A helical minibinder for a DUF642 protein

The target is a DUF642 domain-containing protein from the flowering plant group Pentapetalae, possibly just one domain of it. The site is a set of strands bearing aromatic and aliphatic side chains, bordered by loops rich in polar residues.

Target sequence: MFRNVSLGVLLPTNLDEEITSLPGWTVESNRAVRYIDSYHFSVPGGKRAIELLSGKEGIISQMVETTPNKAYTMTVSLGHAGDKCKQPMAIMAFAGDQAQNVHYTPNSNSTFQTANLNFTAKADRTRIAFYSVYYNTRTDDMSSLCGPVVDDVRK

Starting binder, 64 residues: DEDFEAFQRALQSLFLRFLRSSGNRSDDEEAFIAALERAGKNSGNPEYKRMVEKFRRLFRLFFR

Structure prediction before any mutation:
């Protein structure tokens, strides 16, 4: 049982990395991105993670330094916060001019899963972004205050 | 649900075409957004409007 929304921080838009405690990430959706911790929520492997609340188009982005014409593999951990979010859950991951839907598939092997997105950089900086695909609701109150959880983004 | 998924895939495909294009983005952006808003309005379904807003924000994010 969680003490839910009062312990998660709903992030406003246009915050830079210092305000969001998400180095390198920009919150692109007003109050649709929740910063969660492992004390009150399930998180993939760190102390903290980001929940993309699909009811308000949770979107985060980052500009990363890249080498033009070089191929990259971006990895991300995808899961749920243990907050009764109704399936299905999925994120869309964008990197430069490429995108991939990543569905969360609950199974007995892991509550979190790793996904890859391959891209070839066109410039010395590449924008990456994540958003929640579905309009997820909680099974207990039918609110949209839940969604897929992302963490461990690596280039 | 199937119509929504098809709609989402169509918007994604259109958006990816713009990402891969090197043409004039100003005019293409307005045409893209107008088509999205028309589609969302005509559905009357709030899920479609939310999806349109997602792609509007993505477009502005990727094209500044």
């Amino acid at each position: 049982m969680f003490r839910n929304v009062s312990l998660g921080v709903l992030l406003p838009t246009n915050l830079d990395e210092e305000i969001t405690s998400l180095p390198g990430w920009t919150v692109e959706s007003n109050r649709a991105v929740r910063y969660i911790d492992s004390y009150h929520f399930s998180v993939p492997g760190g102390k903290r993670a980001i929940e993309l609340l699909s009811g308000k188009e949770g979107i985060i982005s980052q500009m990363v330094e890249t080498t033009p014409n070089k191929a990259y593999t971006m990895t991300v951990s995808l899961g749920h916060a243990g907050d009764k979010c109704k399936q299905p859950m999925a994120i869309m991951a964008f990197a430069g001019d490429q995108a991939q839907n990543v569905h969360y598939t609950p199974n007995s092997n892991s509550t979190f899963q790793t996904a890859n997105l391959n891209f070839t950089a066109k410039a010395d900086r590449t924008r990456i972004a994540f958003y929640s695909v579905y309009y997820n609701t909680r099974t207990d109150d039918m609110s949209s205050l839940c969604g897929p959880v992302v963490d461990d983004v690596r280039k | 649900d199937e119509d929504f998924e098809a709609f989402q895939r169509a918007l994604q495909s259109l958006f990816l075409r713009f990402l891969r294009s090197s043409g004039n983005r100003s005019d293409d952006e307005e045409a893209f957004i107008a088509a999205l808003e028309r589609a969302g309005k005509n559905s009357g379904n709030p899920e479609y409007k939310r999806m349109v807003e997602k792609f509007r924000r993505l477009f502005r994010l990727f094209f500044r």

All structures and outcomes here are computed, with designs judged by interface scores rather than by experiment. Each variant is compared with the reference, the best design so far. Mutations are always in the binder.

The starting design has no reliably predicted binding position, so its contacts are unknown. L58A shortens a leucine in helix 3. The variant is inferior by the score and is discarded. It too lacks a dependable pose, so contacts cannot explain the decline.

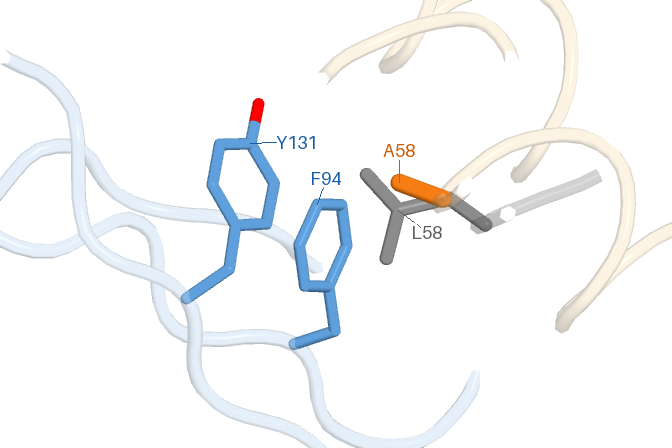
L58A beside target Phe94 and Tyr131, with the old side chain gray, the new one orange and target residues blue. Here and below, any dashes link polar atoms that lie close in one sampled model; the text goes by what most predictions agree on, which may be fewer bonds.

E47R+E53Q+K54Q replaces three charged residues of helix 3. The score is about level, the placement stays uncertain, and the reference stands.

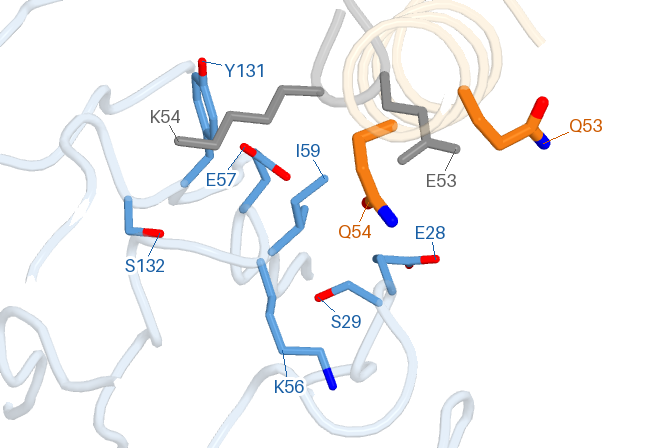
E53Q and K54Q near target Lys56, Glu57 and Ile59.

R64M exchanges the terminal arginine for methionine. This variant is roughly equivalent by the score, still has no settled pose, and is set aside.

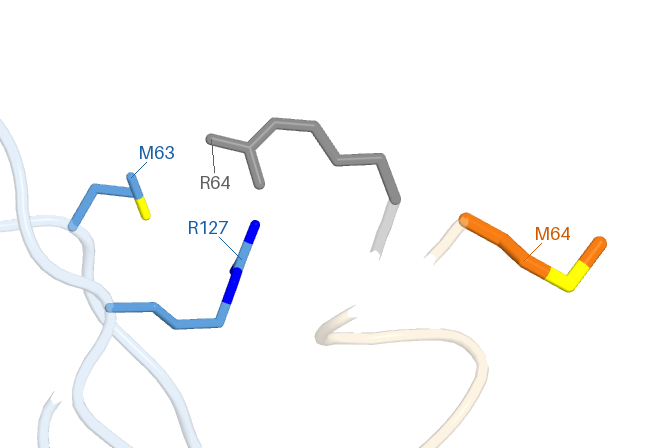
R64M near target Met63 and Arg127.

Q12V replaces a glutamine in helix 1. The variant is far superior by the score and becomes the reference. A credible pose appears, with Val12 against target Met92. A small nonpolar side chain probably suits this hydrophobic spot better than an amide, letting helix 1 settle onto the strands.

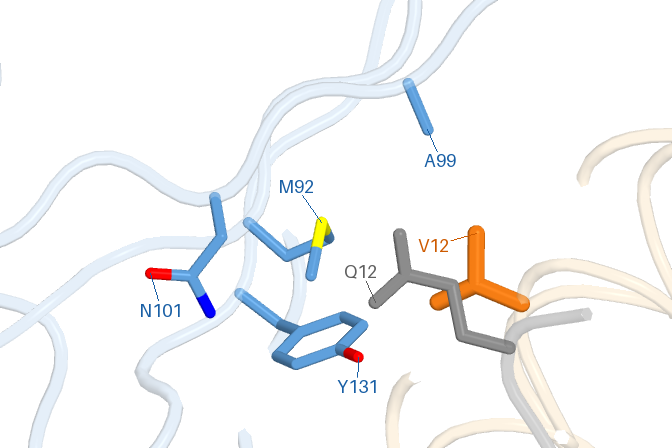
Q12V among target Met92, Ala99, Asn101 and Tyr131.

In L16I+L19F+R57H, the original Leu16 lies against target Asp97, Gln98 and Ala99, Leu19 touches Asp97, and Arg57 hydrogen-bonds to the backbone of target Lys56 and Glu57. By the score this variant is far inferior, and it is dropped. Ile16 misses Gln98, Phe19 adds target Gly96, and His57 bonds to the target Glu28 backbone instead. Poorer fit at either loop could be responsible.

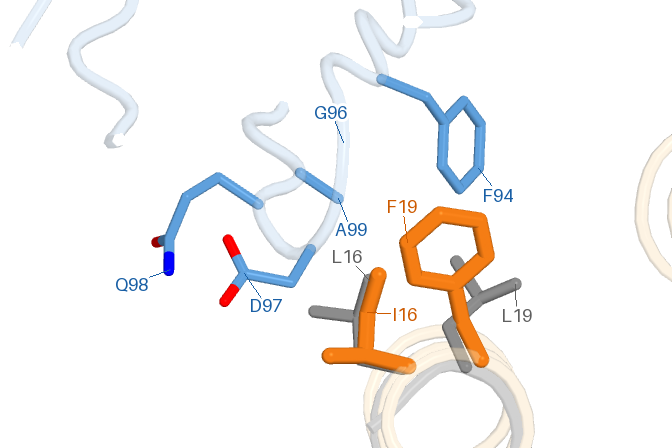
L16I and L19F beside target Phe94 and the stretch from Gly96 to Ala99.

Q8H+L61I+F62H alters both contacting helices. Gln8 hydrogen-bonds to target Tyr131 and touches Met92 and Val133; Leu61 meets target Glu28, Ile59 and Arg127; Phe62 rests on target Phe94, Arg127 and Ala129. The variant proves superior by the score, and all three mutations are kept. His8 retains the hydrogen bond and also packs against Tyr131, Ile61 leans on Glu28 and Arg127, and His62 only grazes Arg127. The histidine ring at position 8 may offset the lost phenylalanine contacts, although its contribution is not isolated.

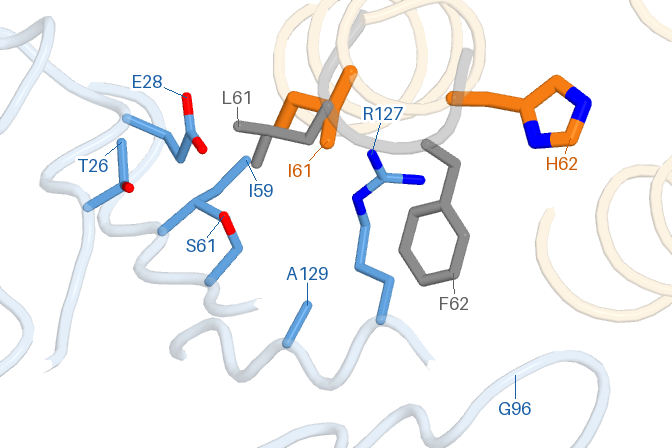
L61I and F62H near target Glu28, Ile59, Arg127 and Ala129.

F4K+M51E+L58I changes Phe4, which contacts target Tyr134; Met51, which covers target Tyr131 and Val133; and Leu58, which sits on target Ile59, Phe94 and Tyr131. The result is far inferior by the score and is rejected. Ile58 keeps the same partners, but Lys4 makes no lasting contact and Glu51 merely brushes Val133. Charged groups probably substitute poorly on this largely nonpolar surface.

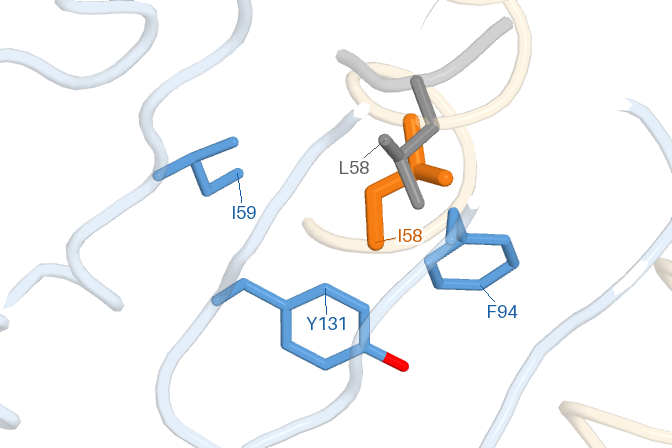
L58I against target Ile59, Phe94 and Tyr131.

H8N+R50N+K54R replaces His8, the partner of target Tyr131, along with Arg50, which bonds to the backbone of target Ser54, Lys56 and Tyr134, and Lys54, which bonds to that of target Glu57 and Ser132. Far inferior by the score, the variant is abandoned. Its pose becomes unreliable, perhaps because the asparagines are too short to preserve these hydrogen bonds.

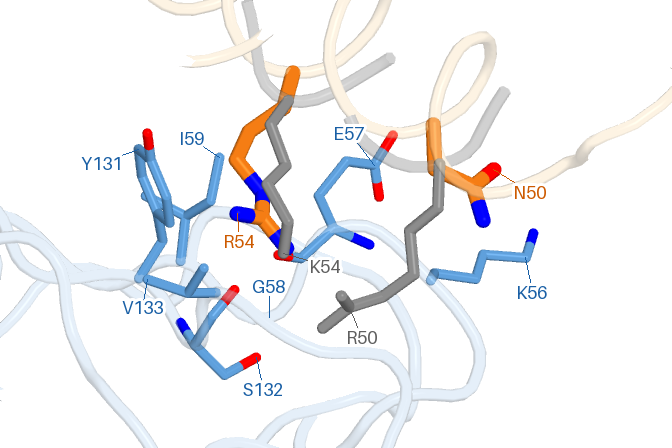
R50N and K54R overlaid on the reference pose, near target Lys56, Glu57 and Ser132.

H8V alone replaces the ring that bonds to target Tyr131 and packs against it and Val133. The score marks this variant far inferior, so His8 stays. One mutation is enough to unsettle the pose. Since glutamine also supports a pose, position 8 seems to need a polar group that reaches Tyr131.

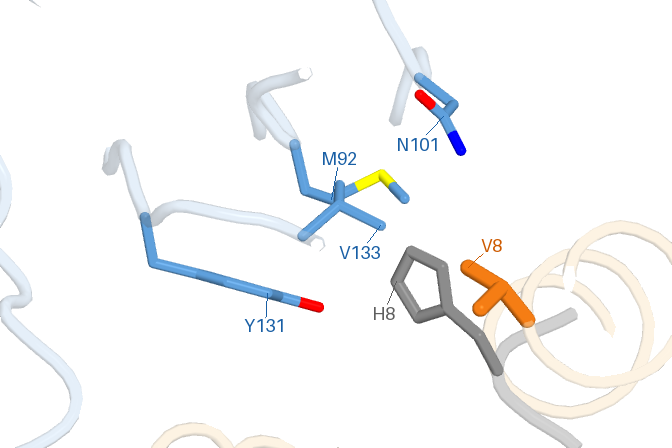
H8V among target Met92, Asn101, Tyr131 and Val133.

E47Q+K54I+R57L removes three charges from helix 3. Glu47 touches target Tyr135, Lys54 bonds to the backbone of target Glu57 and Ser132, and Arg57 now forms a salt bridge with target Glu57 and a hydrogen bond to the Glu28 backbone. This variant is superior by the score and takes over as the reference. Gln47 bonds to the Tyr135 backbone, Ile54 packs on Glu57 and Tyr131, and Leu57 rests on Glu57. Binder Arg50 gains a bond to the Ser132 backbone, while Val12 leaves target Met92. Nonpolar packing and the new hydrogen bonds apparently outweigh the lost polar contacts.

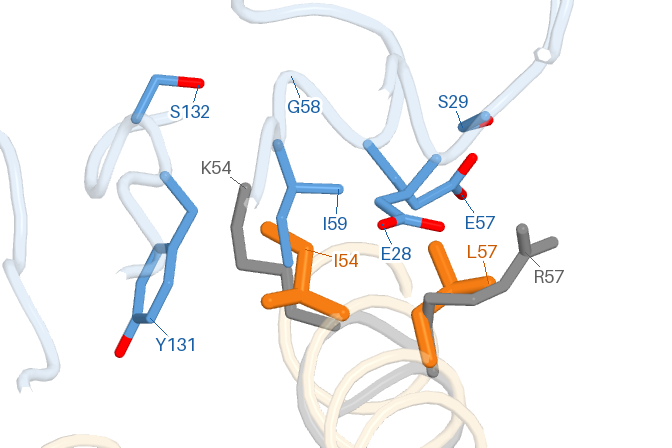
K54I and R57L near target Glu28, Glu57, Ile59 and Tyr131.

F15L+E30R+I33F changes Phe15, which lies on target Phe94, and two helix 2 residues with no persistent target contact. It is inferior by the score and is not retained. Leu15 still touches Phe94, and Arg30 and Phe33 remain outside the interface. The contacts leave the cause open; lost aromatic pairing or a disturbed binder fold are both possible.

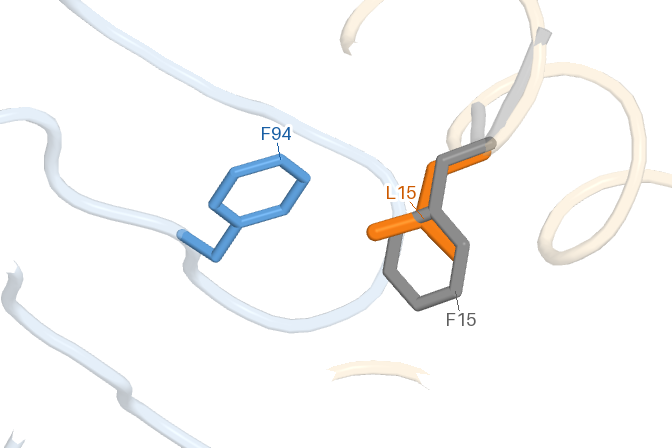
F15L beside target Phe94.

F4L+L58M+I61Y replaces Phe4 at target Tyr134, Leu58 at target Ile59, Phe94 and Tyr131, and Ile61 at target Glu28 and Arg127. The score finds it far inferior, leaving the reference unchanged. Leu4 loses Tyr134, as does neighboring binder Glu5. Met58 trades Tyr131 for target Ala129, and Tyr61 keeps a backbone hydrogen bond to Arg127 but stops packing on it. As neither lysine nor leucine holds Tyr134, position 4 may need its ring.

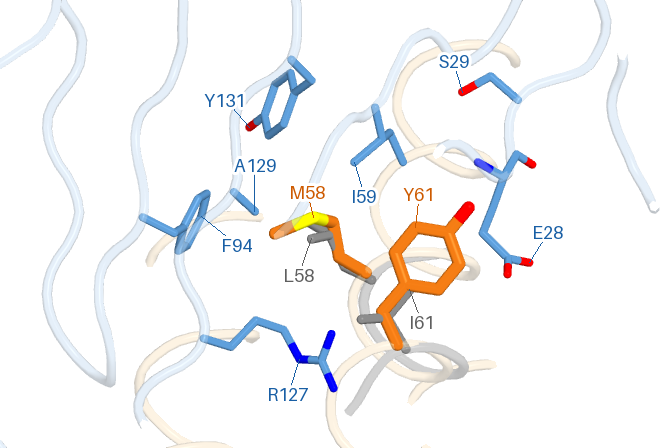
L58M and I61Y near target Glu28, Phe94, Arg127 and Tyr131.

H8I+Q47Y+R50T exchanges His8 and Gln47, bonded to target Tyr131 and Tyr135 respectively, and Arg50, which now bonds to the backbone of target Leu53, Ser54, Lys56, Ser132 and Val133. The variant is far inferior by the score and is discarded. No trustworthy pose remains. Given the valine result, Ile8 alone might account for this, though threonine is also unlikely to span arginine's partners.

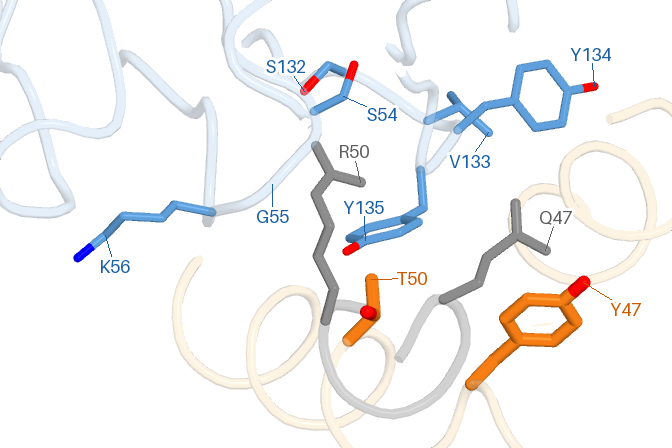
Q47Y and R50T overlaid on the reference pose, near target Ser54, Ser132 and Tyr135.

L16F+R50K+R64Y changes Leu16, on target Phe94 and Asp97 through Ala99; Arg50, between the two target loops; and Arg64, salt-bridged to target Glu28 but close to the like-charged Arg127. This combination is far inferior by the score and is dropped. Phe16 keeps its partners, while Tyr64 has no stable contact. Lys50 bonds to target Ser54, Ser132 and Tyr134 but no longer to Leu53, Lys56 or Val133, suggesting that an amine cannot match arginine's broad guanidinium group.

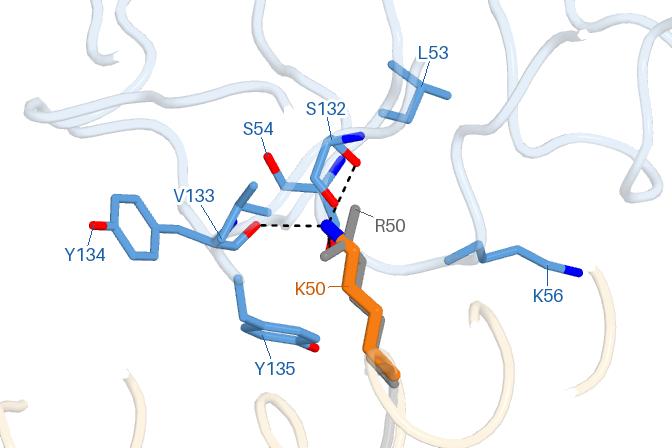
R50K among target Leu53, Ser54, Lys56, Ser132 and Tyr134.

R20Y+R50H+I61Q replaces Arg20, bonded to the target Asp97 backbone, together with the loop-bridging Arg50 and Ile61, which packs on target Glu28 and Arg127. By the score it is far inferior, and the reference holds. Tyr20 bonds to target Gly96 instead, and Gln61 bonds to Glu28 but leaves Arg127. His50 keeps only the hydrogen bond to target Ser132, so the broken bridge is a plausible cause.

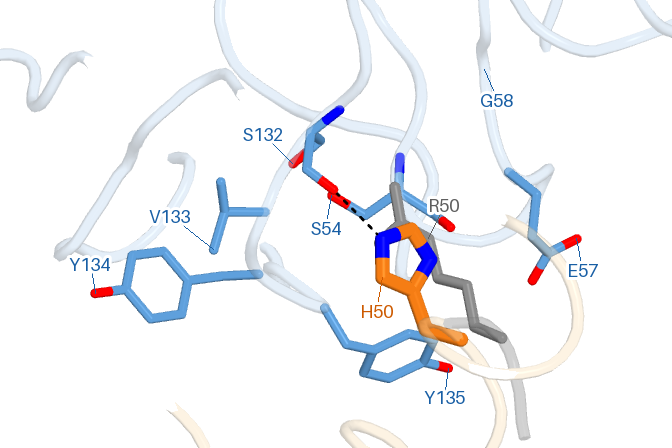
R50H near target Glu57, Ser132, Tyr134 and Tyr135.

L16M+L19H+M51L alters Leu16 and Leu19, both on target Phe94 and Asp97, and Met51, on target Tyr131 and Val133. The variant is far inferior by the score and is rejected. Met16 gives up target Ala99, His19 touches only target Gly96, and Leu51 scarcely reaches Tyr131 and Val133. Thinner coverage of the aromatic patch probably contributes.

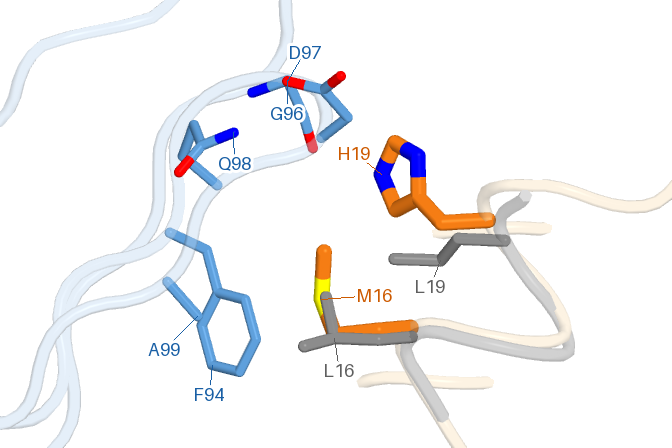
L16M and L19H beside target Phe94, Gly96, Asp97 and Ala99.

The best design therefore carries H8 from Q8H, plus Q12V+E47Q+K54I+R57L+L61I+F62H. It is far superior to the start by the score, and its interface is predicted with confidence.

Final sequence: DEDFEAFHRALVSLFLRFLRSSGNRSDDEEAFIAALERAGKNSGNPQYKRMVEIFRLLFRIHFR

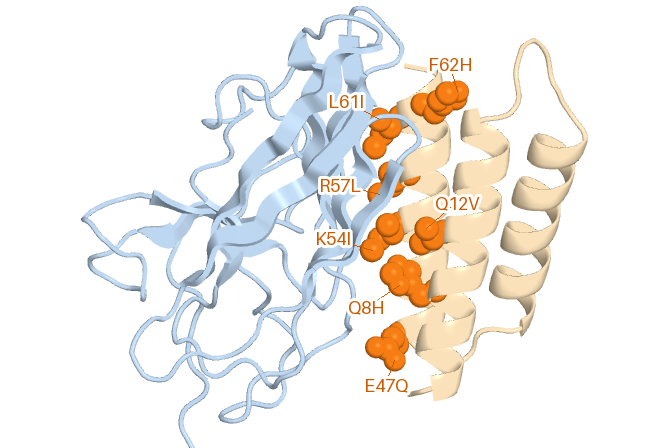
The final complex, with the target pale blue, the binder pale orange and side chains that differ from the start as orange spheres.

For this target, the predictions favor two helices that cover the exposed aromatic residues with nonpolar side chains. Binder Phe15, Leu16, Leu19, Phe55 and Leu58 gather around target Phe94, while binder Met51, Ile54, Phe55 and Leu58 cover target Tyr131. Position 12 favors valine over glutamine, although it makes no steady contact in the final model. At the edges, binder Phe4 packs on target Tyr134, and binder Ile61 on target Glu28 and Arg127.

The predictions also favor well-placed hydrogen bonds: histidine at position 8 for target Tyr131, arginine at 50 to join the backbones of two target loops, glutamine at 47 for target Tyr135, and arginine at 20 for target Asp97. They disfavor aliphatic residues at position 8, substitutes for Arg50, loss of the ring at 4, and charged or polar groups at 19 and 51. The evidence is firmest for positions 8 and 12, where single mutations have large effects; most other preferences are inferred from mutations made together.